# Minibinder substitutions against a Flavobacterium response regulator

The target is a response regulator from Flavobacterium sp.

Target sequence: MAKEIKSILLIEDDLAINYFHKRLFLKLEISNSVLPFFNVSDALKELVNLNTTLSKNDLVFIFLDINMPEIDGWSFLEEFDKIRSTLIGEFKIFFLSGSINPEDIEKAKNNNLVTNYYAKPLMMEGILELKEIYS

Starting binder: SLAGIAASILREVGEDDLARRILELLDVKPDLDLDEFEPFQNLFAASYALRELVRKARAAGGATPAQAKRIAELRANVHKRFREFARSLQ

Computed backbone of the complex, before any changes:
């Protein structure tokens, strides 16, 4: 059966870009469930909660800002890795950054939990590409 | 609203006139779907890029000469995208 993008989690403390991405994902009908979070802790709680309703064929996208001032986006990956064996669905983690940093790109490439790395804002064309690849 | 957020971004970077003009232009187009309106999306992205670099420079206590040049380029691009946006509403 074709995989369904059950939910999209947006982990981003900037209200403007978080709102922009949420509206665009909903408008382009990527998923019926687009959940913005302004910190890592709330996102992790929702992942655990969401997992209770997932099947093995369900797909969850996680868009993660790695440069949040008060919360290290890399800490999300550490906590996610601790719980990943208990998660049922398939999870794709994408990094977002407002500026290109070669060190962050290299760290992302060397992390097997990270699917891809994108500049902010993620625009309509890039989101449509994701829809084409994973729908 | 996306229009209100764009205006707020522009005011933060000292483009108060553009912020006002965006809201005025959209006031007479209440049915326009900004979520899928490419000229607005491009203006939003340009405004965001400018704000991010301005914030970075301010946090560092001022812009380096290279940052100042890049800020000027991003500001010019914001004005270009605004002109495209305004023309698309004619």

All structures and binding outcomes here are computed predictions, and none has been measured.

## Helices 1 and 3 near the target's Phe20

In the starting binder, the first parent, Ser1 grazes the target's Tyr19, and Phe44 in helix 3 rests on its Phe20. What does Ser1Tyr+Phe44Gln do?

Prediction: The modelled interface deteriorates sharply, leaving no reliable pose. Polar glutamine probably replaces ring-to-ring packing poorly, though Tyr1 could also contribute.

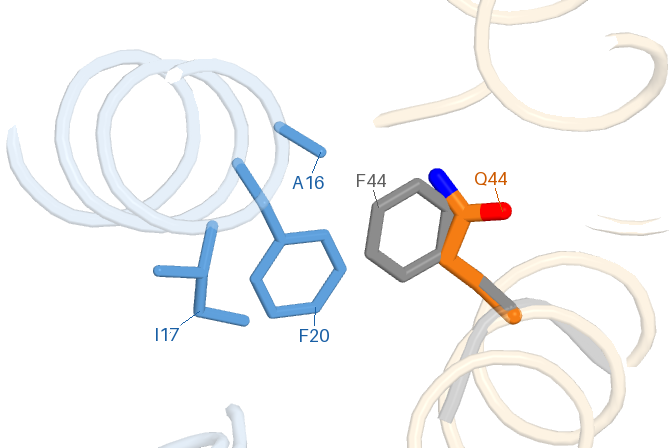
Phe44Gln laid onto the parent's pose by target Ala16, Ile17 and Phe20, with the old side chain gray, the new one orange and target residues blue. The close-ups each come from a single predicted structure, whose polar contacts are dashed; the description keeps to bonds found in a majority of the models.

Binder Leu2 in helix 1 touches target Tyr19, Phe20 and Arg23, while loop residue Asp33 forms a salt bridge with target Lys27. How does Leu2Val+Asp33Glu fare?

Prediction: The modelled interface deteriorates. Glu33 keeps the salt bridge, but the shorter Val2 and binder Gln41 both lose the target's Phe20. Thinner coverage of that ring may be the cost.

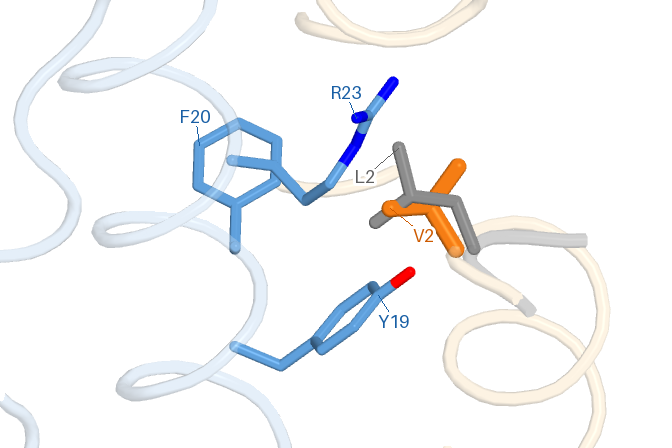
Leu2Val beside target Tyr19, Phe20 and Arg23.

Binder Ile5 lies against target Ala16 and Tyr19, and Phe44 against target Phe20. What follows from Ile5Trp+Phe44Met?

Prediction: No dependable pose emerges, and the modelled interface deteriorates greatly. Tryptophan may crowd helix 1, or flexible methionine may be a poor stand-in for a flat ring.

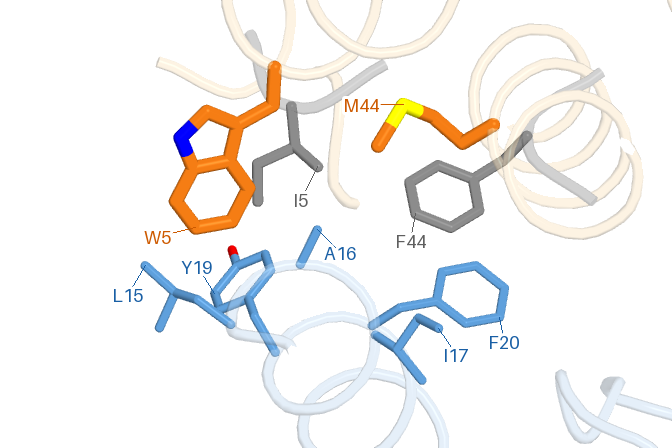
Ile5Trp+Phe44Met with target Leu15, Ala16, Ile17, Tyr19 and Phe20.

## Charged contacts and the face of helix 1

In helix 3, binder Asp35 touches target Lys27 and pairs with target Arg23, while Arg51 pairs with target Asp14. What happens with Asp35Glu+Arg51Asp?

Prediction: The modelled interface deteriorates severely, and the binder cannot be placed with confidence. Glu35 preserves its charge, so the likelier cause is Asp51, which would turn attraction to target Asp14 into repulsion.

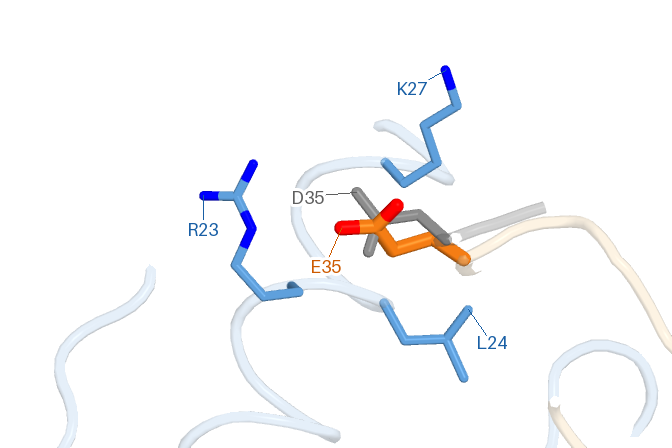
Asp35Glu near target Arg23, Leu24 and Lys27.

Binder Glu36 leans on target Lys27, and Phe44 on target Phe20. Where does Glu36Lys+Phe44Arg lead?

Prediction: The pose becomes uncertain as the modelled interface deteriorates steeply. Either new positive charge could be responsible, since one would face a lysine and the other a hydrophobic patch.

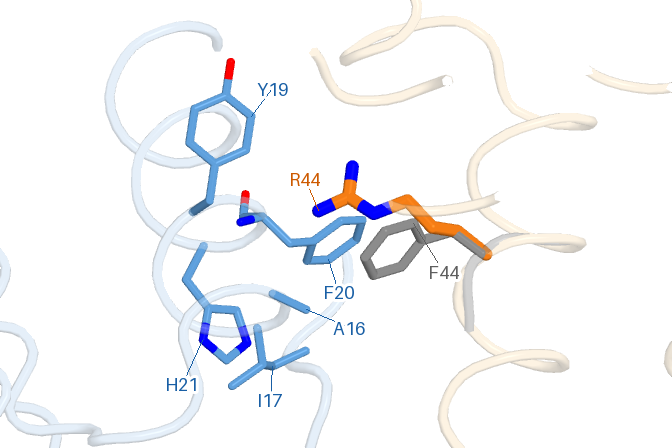
Phe44Arg overlaid on the parent's pose, with target Ala16, Ile17, Tyr19, Phe20 and His21.

Binder Ile9 in helix 1 only brushes target Ala16. What is the effect of Ile9Lys?

Prediction: With this substitution alone, the modelled interface deteriorates drastically and no trustworthy pose remains. Isoleucine may support the binder's own fold, or this spot may be too enclosed for a charge.

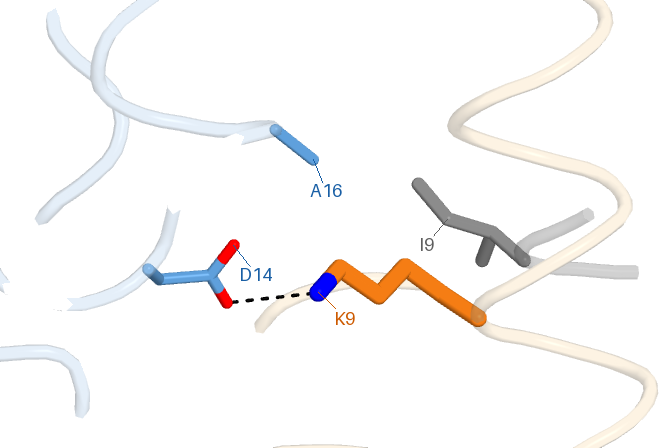
Ile9Lys with target Asp14 and Ala16.

Binder Leu2 spans target Tyr19, Phe20 and Arg23. What does Leu2Phe change?

Prediction: The modelled interface holds about steady. Phe2 keeps target Tyr19 and Phe20, adds a backbone hydrogen bond to Tyr19 and gives up Arg23. Binder Ile9 and Phe44 settle against target Ala16, but the gains and losses apparently balance.

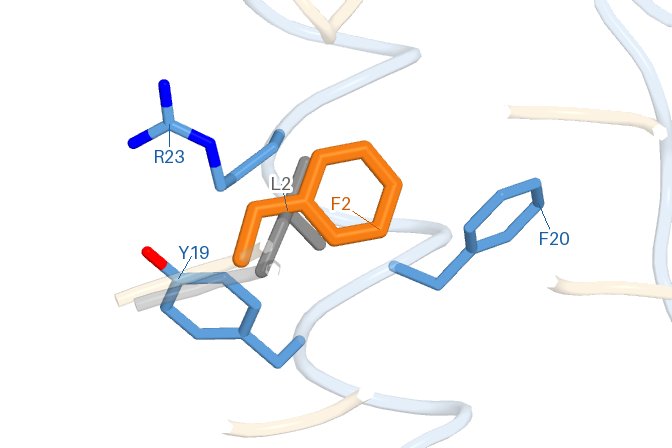
Leu2Phe alongside target Tyr19, Phe20 and Arg23.

Binder Ser1 skims target Tyr19, and Phe44 meets target Phe20. How does Ser1Val+Phe44Leu compare with the parent?

Prediction: The modelled interface deteriorates dramatically, with no credible pose. Leucine is hydrophobic, so position 44 may need an aromatic shape as well, although Val1 is not ruled out.

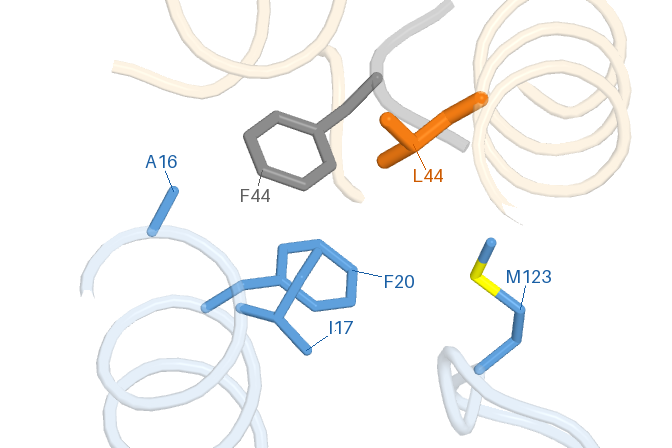
Phe44Leu with target Ala16, Ile17, Phe20 and Met123.

Binder Glu52 in helix 3 sits near the like-charged target Asp14, and Leu2 covers target Tyr19, Phe20 and Arg23. What comes of Leu2Val+Glu52Met?

Prediction: The modelled interface deteriorates. Met52 reaches target Pro121, but Val2 keeps only target Tyr19. The binder shifts, and its Asp33 and Asp35 let go of target Lys27. These losses may outweigh any relief from repulsion.

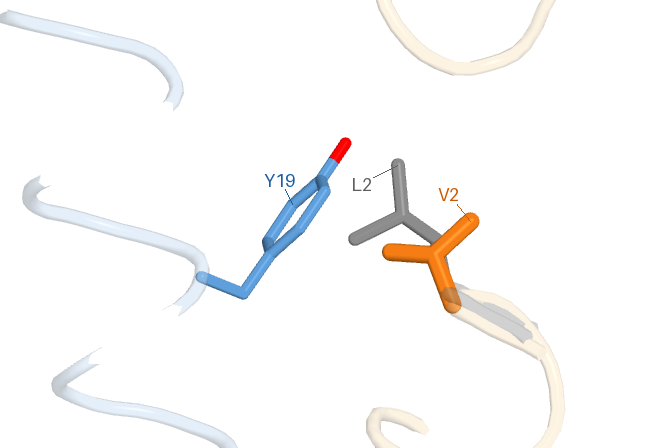
Leu2Val by target Tyr19, with the parent laid onto the mutant's pose.

## The loop and helix 3

Binder Asp35 engages target Arg23 and Lys27, while Ser1 hardly reaches target Tyr19. What does Ser1Phe+Asp35Gln bring?

Prediction: The modelled interface deteriorates heavily, and the binder's placement is unresolved. Neutral glutamine cannot form the salt bridge to target Arg23, but a bulky first residue might also interfere.

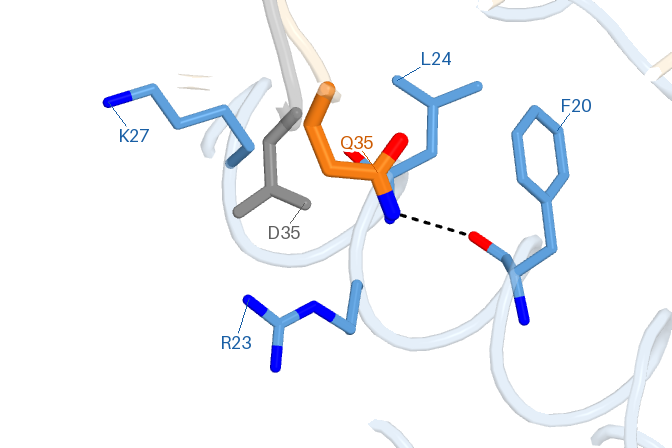
Asp35Gln with target Phe20, Arg23, Leu24 and Lys27.

Binder Asp33 and Asp35 pair with target Lys27 and Arg23, respectively. What is the result of Asp33Pro+Asp35Tyr?

Prediction: The modelled interface deteriorates. Pro33 makes no lasting contact, while Tyr35 lies across target Arg23, Leu24 and Lys27. The new packing seems not to repay the loss of both salt bridges, although the binder can still dock without an acid at 35.

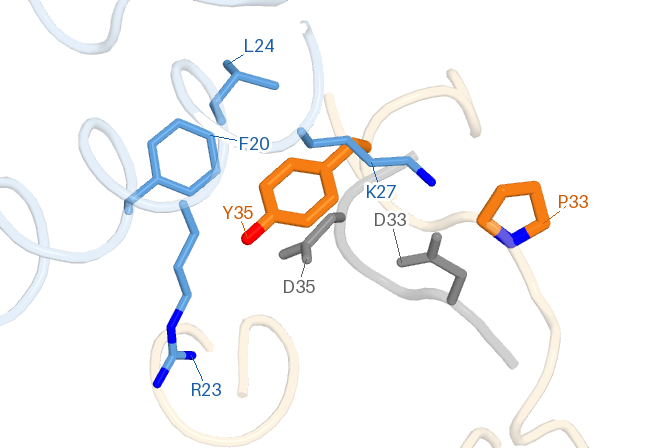
Asp33Pro+Asp35Tyr beside target Phe20, Arg23, Leu24 and Lys27.

Binder Arg51 and Arg55 both form salt bridges with target Asp14. How does Arg51Met+Arg55Gln turn out?

Prediction: The modelled interface deteriorates sharply, without a convincing pose. Both replacements are neutral, which suggests that target Asp14 needs a positive partner but does not show which arginine matters more.

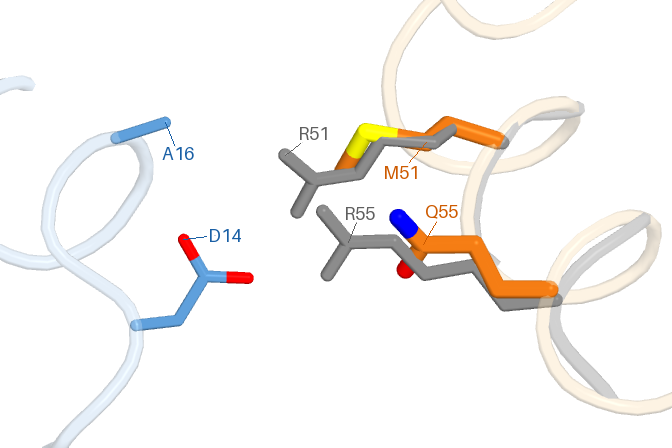
Arg51Met+Arg55Gln near target Asp14 and Ala16.

## Around the target's Tyr19 and Lys27

Binder Leu2 offers a hydrophobic side chain to target Tyr19, Phe20 and Arg23. What happens with Leu2Asn?

Prediction: The modelled interface is essentially unchanged. Asn2 touches only target Tyr19, and binder Glu36 gains a salt bridge with target Lys27. Position 2 appears tolerant, so lost packing there is unlikely to explain the Leu2Val mutants by itself.

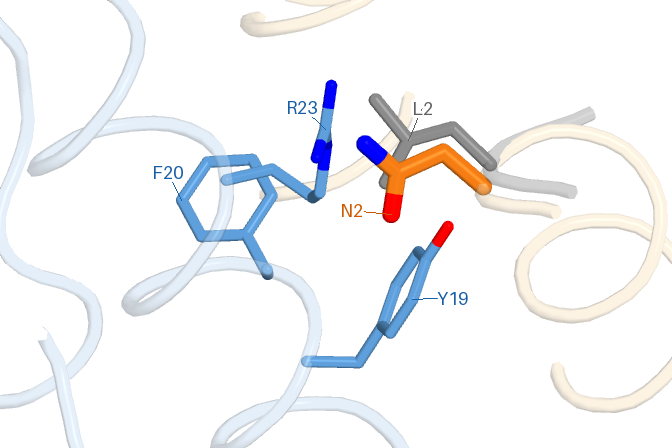
Leu2Asn with target Tyr19, Phe20 and Arg23.

Binder Ala45 in helix 3 nestles against target Pro121 and Met123, and Leu2 against target Tyr19, Phe20 and Arg23. How does Leu2Ile+Ala45Trp perform?

Prediction: The modelled interface deteriorates. Ile2 retains only target Tyr19, Trp45 meets target Phe20 instead of alanine's partners, and the shifted binder loses its salt bridges to target Arg23 and Lys27. Tryptophan probably cannot fit where alanine does, though branched Ile2 may share the blame.

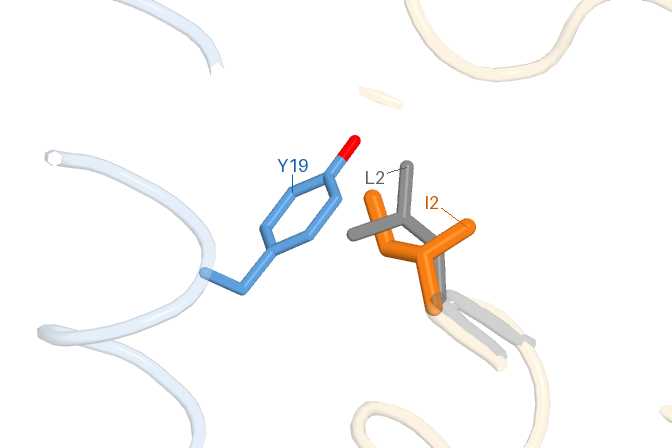
Leu2Ile next to target Tyr19, with the parent superimposed on the mutant's pose.

Binder Asp33 makes its salt bridge to target Lys27 from the loop. What does Asp33Tyr do?

Prediction: The modelled interface stays about level. Tyr33 rests against the same lysine, and binder Ile9 gains contact with target Ala16. Packing can apparently stand in for this charge pair.

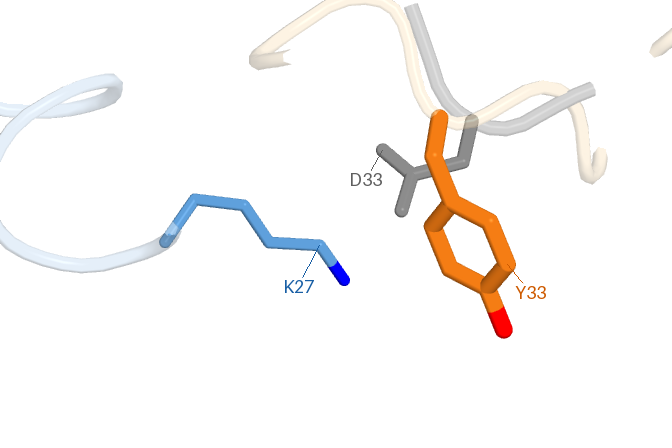
Asp33Tyr and target Lys27.

## Helix 3 and the supporting helices

Binder Glu38 in helix 3 has no stable contact with the target. What follows from Glu38Tyr?

Prediction: The modelled interface improves, and this mutant becomes the parent. Tyr38 lies against target Met124 and Glu125 and hydrogen-bonds to Glu125, although binder Leu2 loses target Arg23. Tyrosine likely suits the site because its ring covers nonpolar surface and its hydroxyl can donate a hydrogen bond to an acid that glutamate would repel.

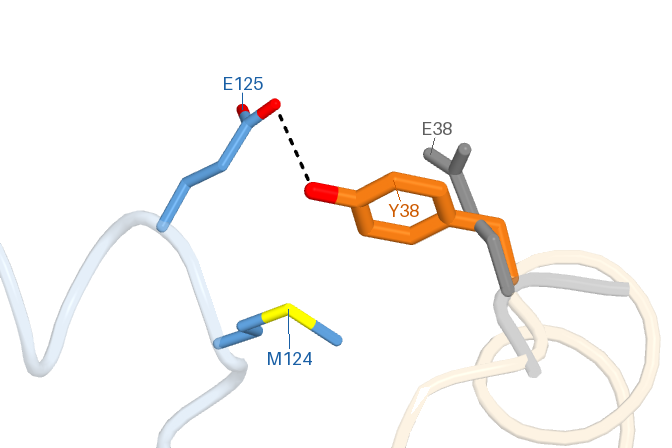
Glu38Tyr with target Met124 and Glu125.

Neither binder Ala6 in helix 1 nor Leu25 in helix 2 touches the target consistently. What does Ala6Gln+Leu25Ile do to the Tyr38 parent?

Prediction: The modelled interface improves greatly, and both substitutions are carried forward. Neither new residue makes a steady target contact. Elsewhere, binder Asp31 takes over the bridge to target Lys27 from Asp33, Ile5 replaces Leu2 on target Phe20, and Leu2 regains target Arg23 as Asp35 stops packing on it. A subtle adjustment of the fold is possible, but the contacts do not explain the size of the gain.

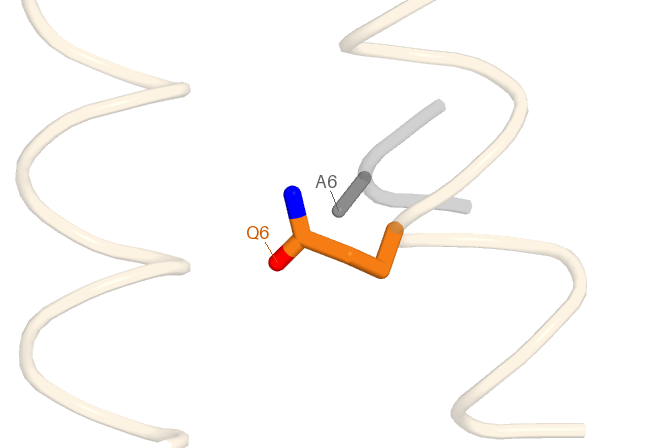
Ala6Gln, with no target residue near enough to be drawn.

In this parent, binder Leu34 in helix 3 presses on target Lys27, and Arg51 pairs with target Asp14. What comes of Leu34Glu+Arg51His?

Prediction: The modelled interface deteriorates severely. Neither new residue holds a contact, binder Ile5 and Phe37 leave target Phe20, and the bridge from binder Asp31 to target Lys27 breaks. Histidine is probably too short and too weakly charged to replace arginine, while Glu34 may disturb hydrophobic packing.

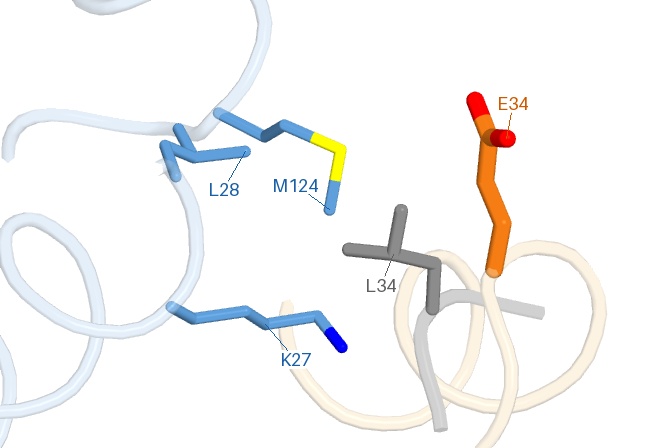
Leu34Glu near target Lys27, Leu28 and Met124.

## The interface as a whole

The best design carries Ala6Gln+Leu25Ile+Glu38Tyr. Its modelled interface is confidently predicted and improves greatly on the start.

Final binder: SLAGIQASILREVGEDDLARRILEILDVKPDLDLDEFYPFQNLFAASYALRELVRKARAAGGATPAQAKRIAELRANVHKRFREFARSLQ

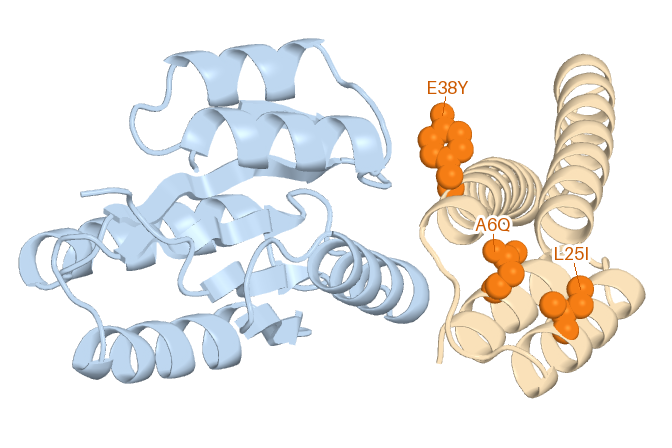
The final complex, with the target pale blue, the binder pale orange and the side chains that differ from the start as orange spheres.

The predictions favor a hydrophobic, largely aromatic face around the target's Phe20, supplied by binder Ile5, Phe37, Phe40 and Phe44 together with Gln41. Binder Ile9 covers target Ala16, and Tyr48 covers target Ile17, Lys120 and Pro121. Phenylalanine looks safest at 44 and a small residue at 45, though both are only ever changed alongside another position.

At the edges, the predictions favor binder Tyr38 against target Met124 and Glu125, and Arg51 opposite target Asp14, again judging the arginine from paired substitutions. Target Lys27 accepts either an acid or a ring from the binder's loop, and binder position 2 tolerates leucine, phenylalanine or asparagine. Gln6 and Ile25 are favored as a pair despite lying outside the contact surface.

The changes to avoid, by these predictions, are lysine at binder position 9 and, less certainly, replacing Phe44, adding bulk at 45, or removing the positive charge that faces the target's Asp14.